The target is Cofilin 2: ASGVTVNDEVIKVFNDMKVRKSSTPEEIKKRKKAVLFCLSDDKKQIIVEESKQILVGDIGDTVEDPYTAFVKLLPLNDCRYALYDATYETKESKKEDLVFIFWAPESAPLKSKMIYASSKDAIKKKFTGIKHEWQVNGLDDIKDRSTLGEKLGGNVVVSLEGKPL

The starting antibody Fv, numbered sequentially along its heavy (H:) and light (L:) chains: VH: EVQLVESGAEVKKPGSSVKVSCKASGYTFTNYHYHWVRQAPGQGLEWMGGINAGSGSAYYAQKFQGRVTITADESTSTAYMELSSLRSEDTAVYYCARSEHRLPHVFDVWGQGTTVTVSS VL: QSALTQPASVSGSLGQSVTISCTGTSSNIGGGGEVSWYQQHPGKAPNLMIYEEYYAIGVSNRFSGSKSGNTASLTISGLQAEDEADYYCSSEAGKYVVVFGGGTKLTVL

The two are predicted to dock like this:
Amino acid sequence: ASGVTVNDEVIKVFNDMKVRKSSTPEEIKKRKKAVLFCLSDDKKQIIVEESKQILVGDIGDTVEDPYTAFVKLLPLNDCRYALYDATYETKESKKEDLVFIFWAPESAPLKSKMIYASSKDAIKKKFTGIKHEWQVNGLDDIKDRSTLGEKLGGNVVVSLEGKPL
Amino acid sequence: EVQLVESGAEVKKPGSSVKVSCKASGYTFTNYHYHWVRQAPGQGLEWMGGINAGSGSAYYAQKFQGRVTITADESTSTAYMELSSLRSEDTAVYYCARSEHRLPHVFDVWGQGTTVTVSS
Amino acid sequence: QSALTQPASVSGSLGQSVTISCTGTSSNIGGGGEVSWYQQHPGKAPNLMIYEEYYAIGVSNRFSGSKSGNTASLTISGLQAEDEADYYCSSEAGKYVVVFGGGTKLTVL
Repeated sequence: ASGVTVNDEVIKVFNDMKVRKSSTPEEIKKRKKAVLFCLSDDKKQIIVEESKQILVGDIGDTVEDPYTAFVKLLPLNDCRYALYDATYETKESKKEDLVFIFWAPESAPLKSKMIYASSKDAIKKKFTGIKHEWQVNGLDDIKDRSTLGEKLGGNVVVSLEGKPL
Repeated sequence: EVQLVESGAEVKKPGSSVKVSCKASGYTFTNYHYHWVRQAPGQGLEWMGGINAGSGSAYYAQKFQGRVTITADESTSTAYMELSSLRSEDTAVYYCARSEHRLPHVFDVWGQGTTVTVSS
Repeated sequence: QSALTQPASVSGSLGQSVTISCTGTSSNIGGGGEVSWYQQHPGKAPNLMIYEEYYAIGVSNRFSGSKSGNTASLTISGLQAEDEADYYCSSEAGKYVVVFGGGTKLTVL
């Protein structure tokens, strides 16, 4: 363990995304579709990264394809954790699941990669009931939405965010 | 696909020199330092020196000062170590390793090693 | 003579924990020199495992590093057969100077 702690707001964001208490149209628009988490400046905590989110209300307005928009939020030269609320289809049903993503690109500083790798178990432990996790090391891997489809349900997943796989 | 590939094994006579190469691939060569670490049979790791590939500035362990020359060639993405006045004690596996500018003392990628045998 | 002192060997049983020490001086670890740990299987190159208290990408959280005074420690919990290897510590010892420990052979019983 790295000794890095998880800020309470990270846990609150996770629980809000998992439980989905919002029911009015105004509340639904404010639901997070994607959010990034990063190290605090002093490297002591994992925090919610300001202005690095996609809201449900953005989709169909400023955001045409939420997966593509999410990928564009990821910095090329540093690590992040993320939660992505994936909407996907099988032949039988439409489903939504939270995916925990550890973004560790090759061009991130070695120290950053090692701190995030060492802190991953602590943050996962706070994300009670998360079923899907994905470590990603580059844009080529994450741009291919079929890889995420496979992690969500293997060959039974036929679309992700309305795009056929 | 980040890797360091070293040149092949060498058999040398005492008093001669050996030059080992270390070819980098999968990343920007000049953003890193390149180090040479040797290991005699049954012995531990011994740091010989390194080079900042961006600046071309080499630095050496005191034990090897005057016998070792470390260079880097940006055009071929290759680092070199030349050891002169070879003796039987120089028989060892010679590893190259890289480090980031910000953590020059932390060797995150290693070559496969080059066996140099100095026969008496 | 290695600048950093490690025990020549340590052993432990499958599933148990072992600790490998690495003792330096005020010119390296004791002076704030940062410590790394490398694993080397027979016939293979060393592999970076730990930088200070942090594990490299792909390294199990069974490996942990700590440091106090002149001494750094590598602890391996839940020993597995694949952990049987040689382990080396290293430290900064001033600007552009790196020193290694003599190495520790870990035997898994």

All structures and binding effects here come from computational predictions, not measurements.

## Mutant 1

Problem: H:E100 rests against target P109 and L110, hydrogen-bonding to the L110 backbone, while L:I57 touches target F102, K113 and A117. What does H:E100L/L:I57T do?

Solution: Predicted binding is far weaker than for the starting design, which remains our reference. No reliable pose emerges, so we can only suspect lost hydrogen bonding or reduced hydrophobic contact.

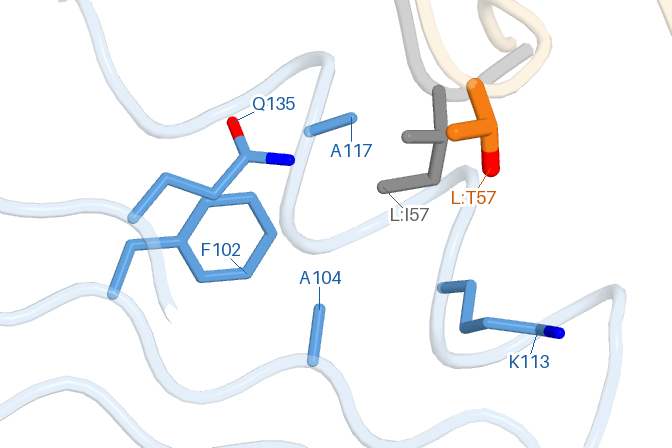
L:I57T is overlaid on the reference pose near F102, K113 and A117, with the old side chain gray, the new orange and the target blue. Here and below, any dashes link polar atoms that lie close in one sampled model; the text goes by what most predictions agree on, which may be fewer bonds.

## Mutant 2

Problem: L:A56, in CDR-L2, only grazes target M114. How does L:A56I fare?

Solution: It scores far below the reference. Its placement is uncertain, but a branched side chain may need more room than this position offers.

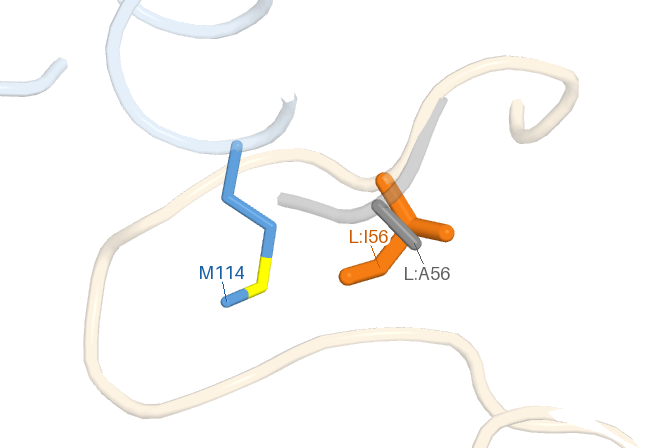
L:A56I is shown beside target M114.

## Mutant 3

Problem: H:R102 has no stable target contact. L:Y55 lies against target A117 and S118, its backbone hydrogen-bonded to S118. What follows from H:R102E/L:Y55R?

Solution: Predicted binding is stronger, and this mutant becomes the reference. L:R55 keeps the backbone bond and forms a salt bridge with target D121, while H:E102 finds no steady partner. The charge pair is a plausible explanation, though neither substitution is tested alone.

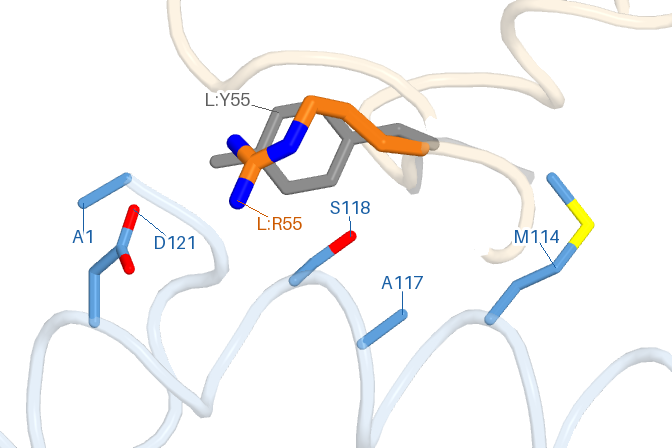
L:Y55R appears with target A117, S118 and D121.

## Mutant 4

Problem: L:Y54 touches target S2, M114 and I115, and L:R55 bonds to S118 and D121. Where does L:Y54D/L:R55H land?

Solution: It scores about level with the reference, which stays. L:D54 contacts M114, I115 and S118. L:H55 loses the salt bridge but hydrogen-bonds to the backbone of A117, a residue L:I57 now touches too. Gains may offset losses.

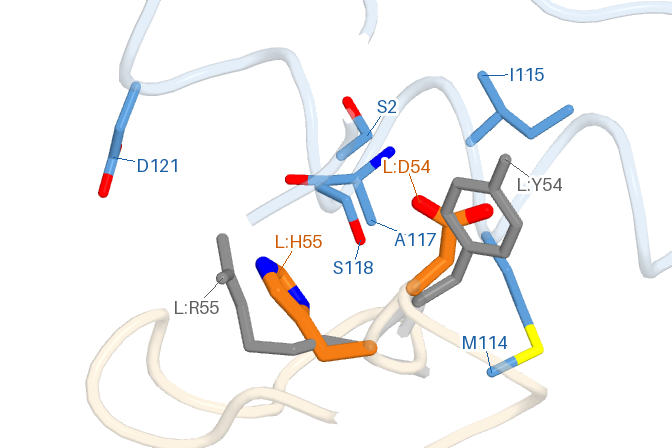
L:Y54D/L:R55H is drawn with target M114, A117, S118 and D121.

## Mutant 5

Problem: Framework residue L:Y51 leans on target K111 and M114, while L:E53 brushes S2 and S118. What would you expect of L:Y51R/L:E53Y?

Solution: The modelled interface deteriorates sharply. There is no dependable pose to inspect, though added positive charge near target K111 could be unfavorable.

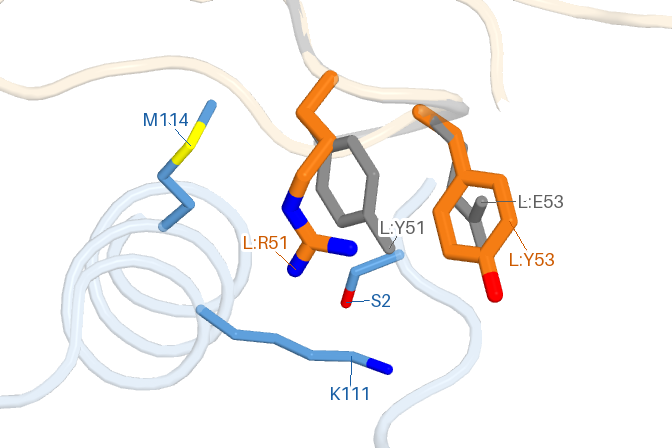
L:Y51R/L:E53Y is overlaid on the reference pose beside target S2, K111 and M114.

## Mutant 6

Problem: H:D108 contacts target L110, and L:Y54 spans S2, M114 and I115. What happens with H:D108G/L:Y54A?

Solution: Predicted binding is much weaker. H:G108 hardly reaches L110, and L:A54 retains only M114. Both truncations remove packing against hydrophobic target residues, and either could be responsible.

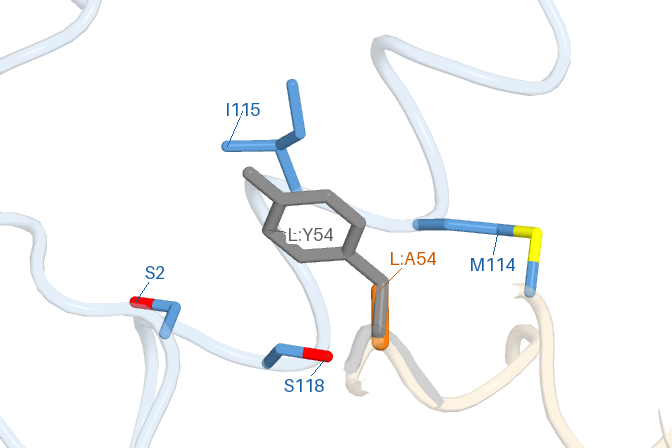
L:Y54A appears with target S2, M114, I115 and S118.

## Mutant 7

Problem: In the reference, H:L103 of CDR-H3 sits against target K111. How does H:L103W compare?

Solution: This mutant scores far below it. Tryptophan reaches both L110 and K111, but L:Y51 loses K111, and H:R98 loses a salt bridge with target E106 while moving away from K113. The large ring probably disturbs the surrounding fit.

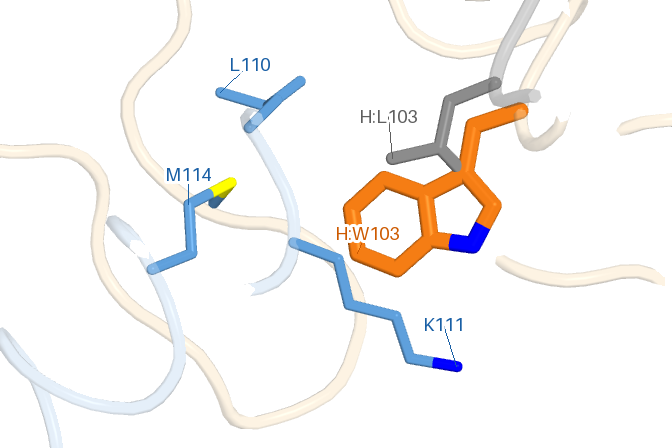
H:L103W is shown with target L110, K111 and M114.

## Mutant 8

Problem: H:E100 touches target P109 and L110 and hydrogen-bonds to the latter's backbone. What comes of H:E100D?

Solution: The modelled interface improves, giving a new reference. Aspartate keeps the hydrogen bond without the packing, and H:E102 now meets target K111. The shorter acid may let CDR-H3 settle more favorably.

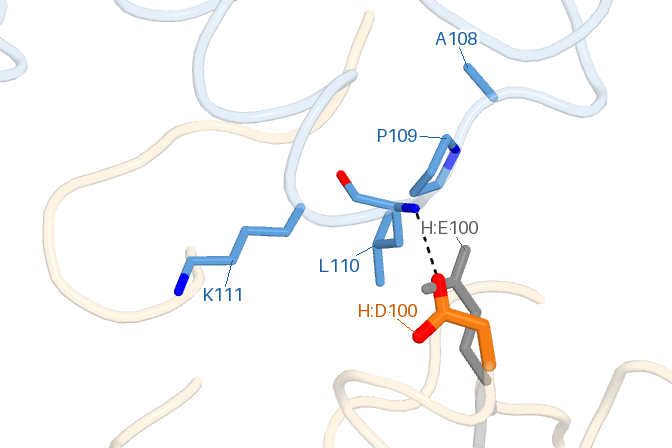
H:E100D is drawn beside target P109, L110 and K111.

## Mutant 9

Problem: L:A56 makes only glancing contact with target M114 and A117. What is the effect of L:A56W?

Solution: Predicted binding becomes far weaker. Yet tryptophan touches L110, K113 and M114, and L:R55 gains a hydrogen bond to the S118 backbone, so contacts alone do not explain it. Together with the isoleucine result, this suggests bulk is poorly accommodated here.

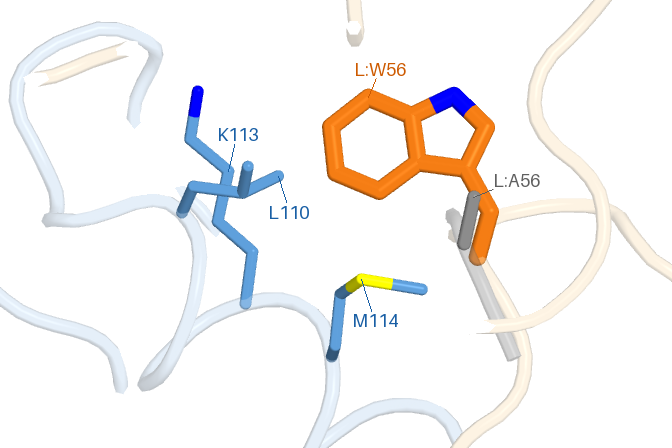
L:A56W appears with target L110, K113 and M114.

## Mutant 10

Problem: L:Y51 lies against target K111 and M114. What does L:Y51M change?

Solution: Predicted binding is essentially unchanged, and the reference is kept. Methionine holds M114 alone and L:Y54 loses S118, but L:E34 gains a salt bridge with K111, which may compensate.

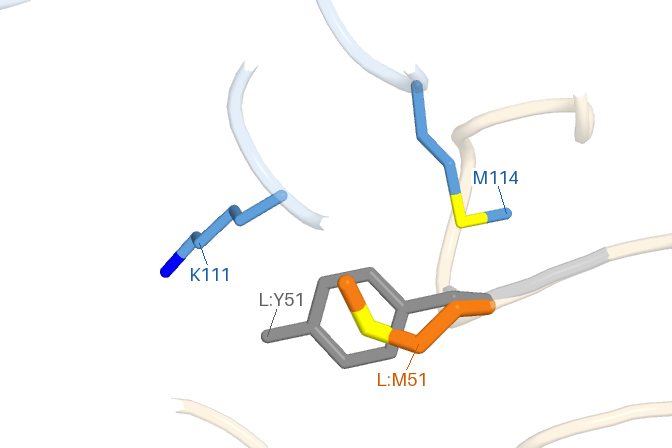
L:Y51M is shown beside target K111 and M114.

## Mutant 11

Problem: H:E102 touches target K111, while L:Y54 covers S2, M114, I115 and S118. How does H:E102S/L:Y54H score?

Solution: It falls far below the reference. Serine hydrogen-bonds to the backbones of L110 and K111, and histidine keeps tyrosine's partners while bonding to S118. However, L:R55 loses its backbone bond to S118. That loss, or removing an acid near K111, might outweigh the new bonds.

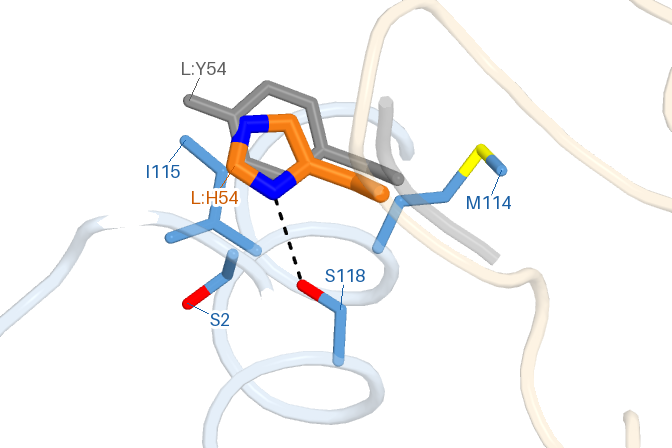
L:Y54H is drawn with target S2, M114, I115 and S118.

## Mutant 12

Problem: H:D100 hydrogen-bonds to the target backbone at L110. What do you predict for H:D100V?

Solution: The modelled interface deteriorates greatly. Valine touches L110, but its side chain cannot hydrogen-bond, and H:E102 and H:V106 lose their contacts with K111 and L110, respectively. The polar link probably positions the whole loop.

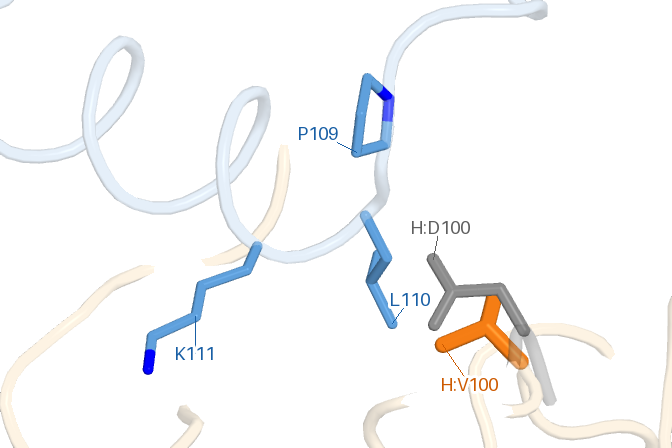
H:D100V appears beside target P109, L110 and K111.

## Mutant 13

Problem: L:E53 contacts target S2, and L:I57 meets F102 and K113. Where does L:E53K/L:I57F lead?

Solution: The result is much weaker predicted binding. Lysine adds a hydrogen bond to the S2 backbone, while phenylalanine keeps F102 but trades K113 for A104, Q135 and N137. Either the charge reversal or the larger ring could be at fault.

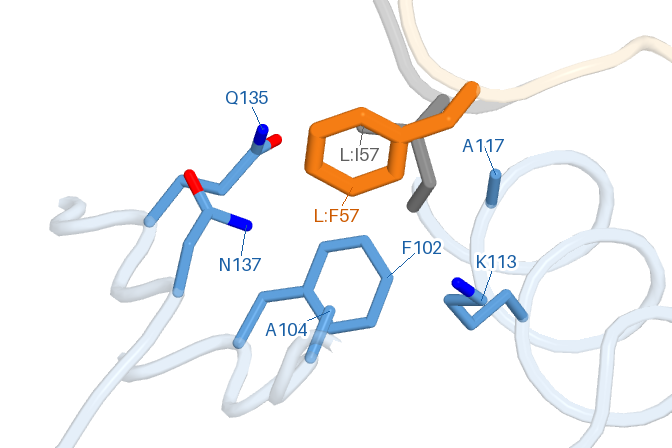
L:I57F is shown with target F102, A104, K113, Q135 and N137.

## Mutant 14

Problem: H:L103 rests on target K111, and L:R55 bonds to S118 and D121. What about H:L103D/L:R55V?

Solution: The pair scores far below the reference. H:D103 scarcely reaches K111, which loses H:E102 but gains a salt bridge with L:E34. Valine keeps the backbone bond to S118 but cannot pair with D121. Losses at both sites may contribute.

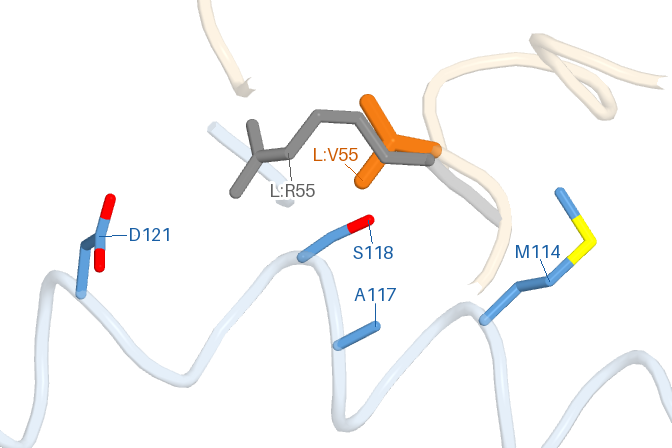
L:R55V is drawn with target A117, S118 and D121.

## What the predictions favor

The best design, mutant 8, carries H:E100D/H:R102E/L:Y55R and scores far above the start: VH: EVQLVESGAEVKKPGSSVKVSCKASGYTFTNYHYHWVRQAPGQGLEWMGGINAGSGSAYYAQKFQGRVTITADESTSTAYMELSSLRSEDTAVYYCARSDHELPHVFDVWGQGTTVTVSS VL: QSALTQPASVSGSLGQSVTISCTGTSSNIGGGGEVSWYQQHPGKAPNLMIYEEYRAIGVSNRFSGSKSGNTASLTISGLQAEDEADYYCSSEAGKYVVVFGGGTKLTVL

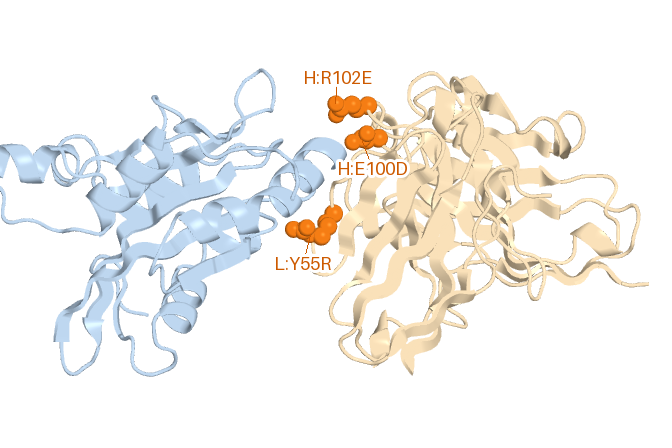
The final complex shows the target in pale blue, the binder in pale orange and the changed side chains as orange spheres.

The predictions favor hydrophobic packing along the target's helical stretch from L110 to D121, with a polar anchor at each end. The clearest preference is an acid at H:100, ideally aspartate, bonded to the L110 backbone. At the other end, L:R55 pairs with D121, although its benefit is seen only alongside H:E102.

Between these anchors, H:V106 and H:D108 cover L110, H:L103 meets K111, and L:L48, L:Y51 and L:Y54 surround M114, while L:I57 reaches F102 and K113. Methionine is tolerated at L:51, as is the combination L:Y54D/L:R55H.

The models argue for keeping L:56 small and avoiding both tryptophan at H:103 and aliphatic residues at H:100. Extra contacts alone do not promise stronger predicted binding, especially when neighboring residues lose theirs.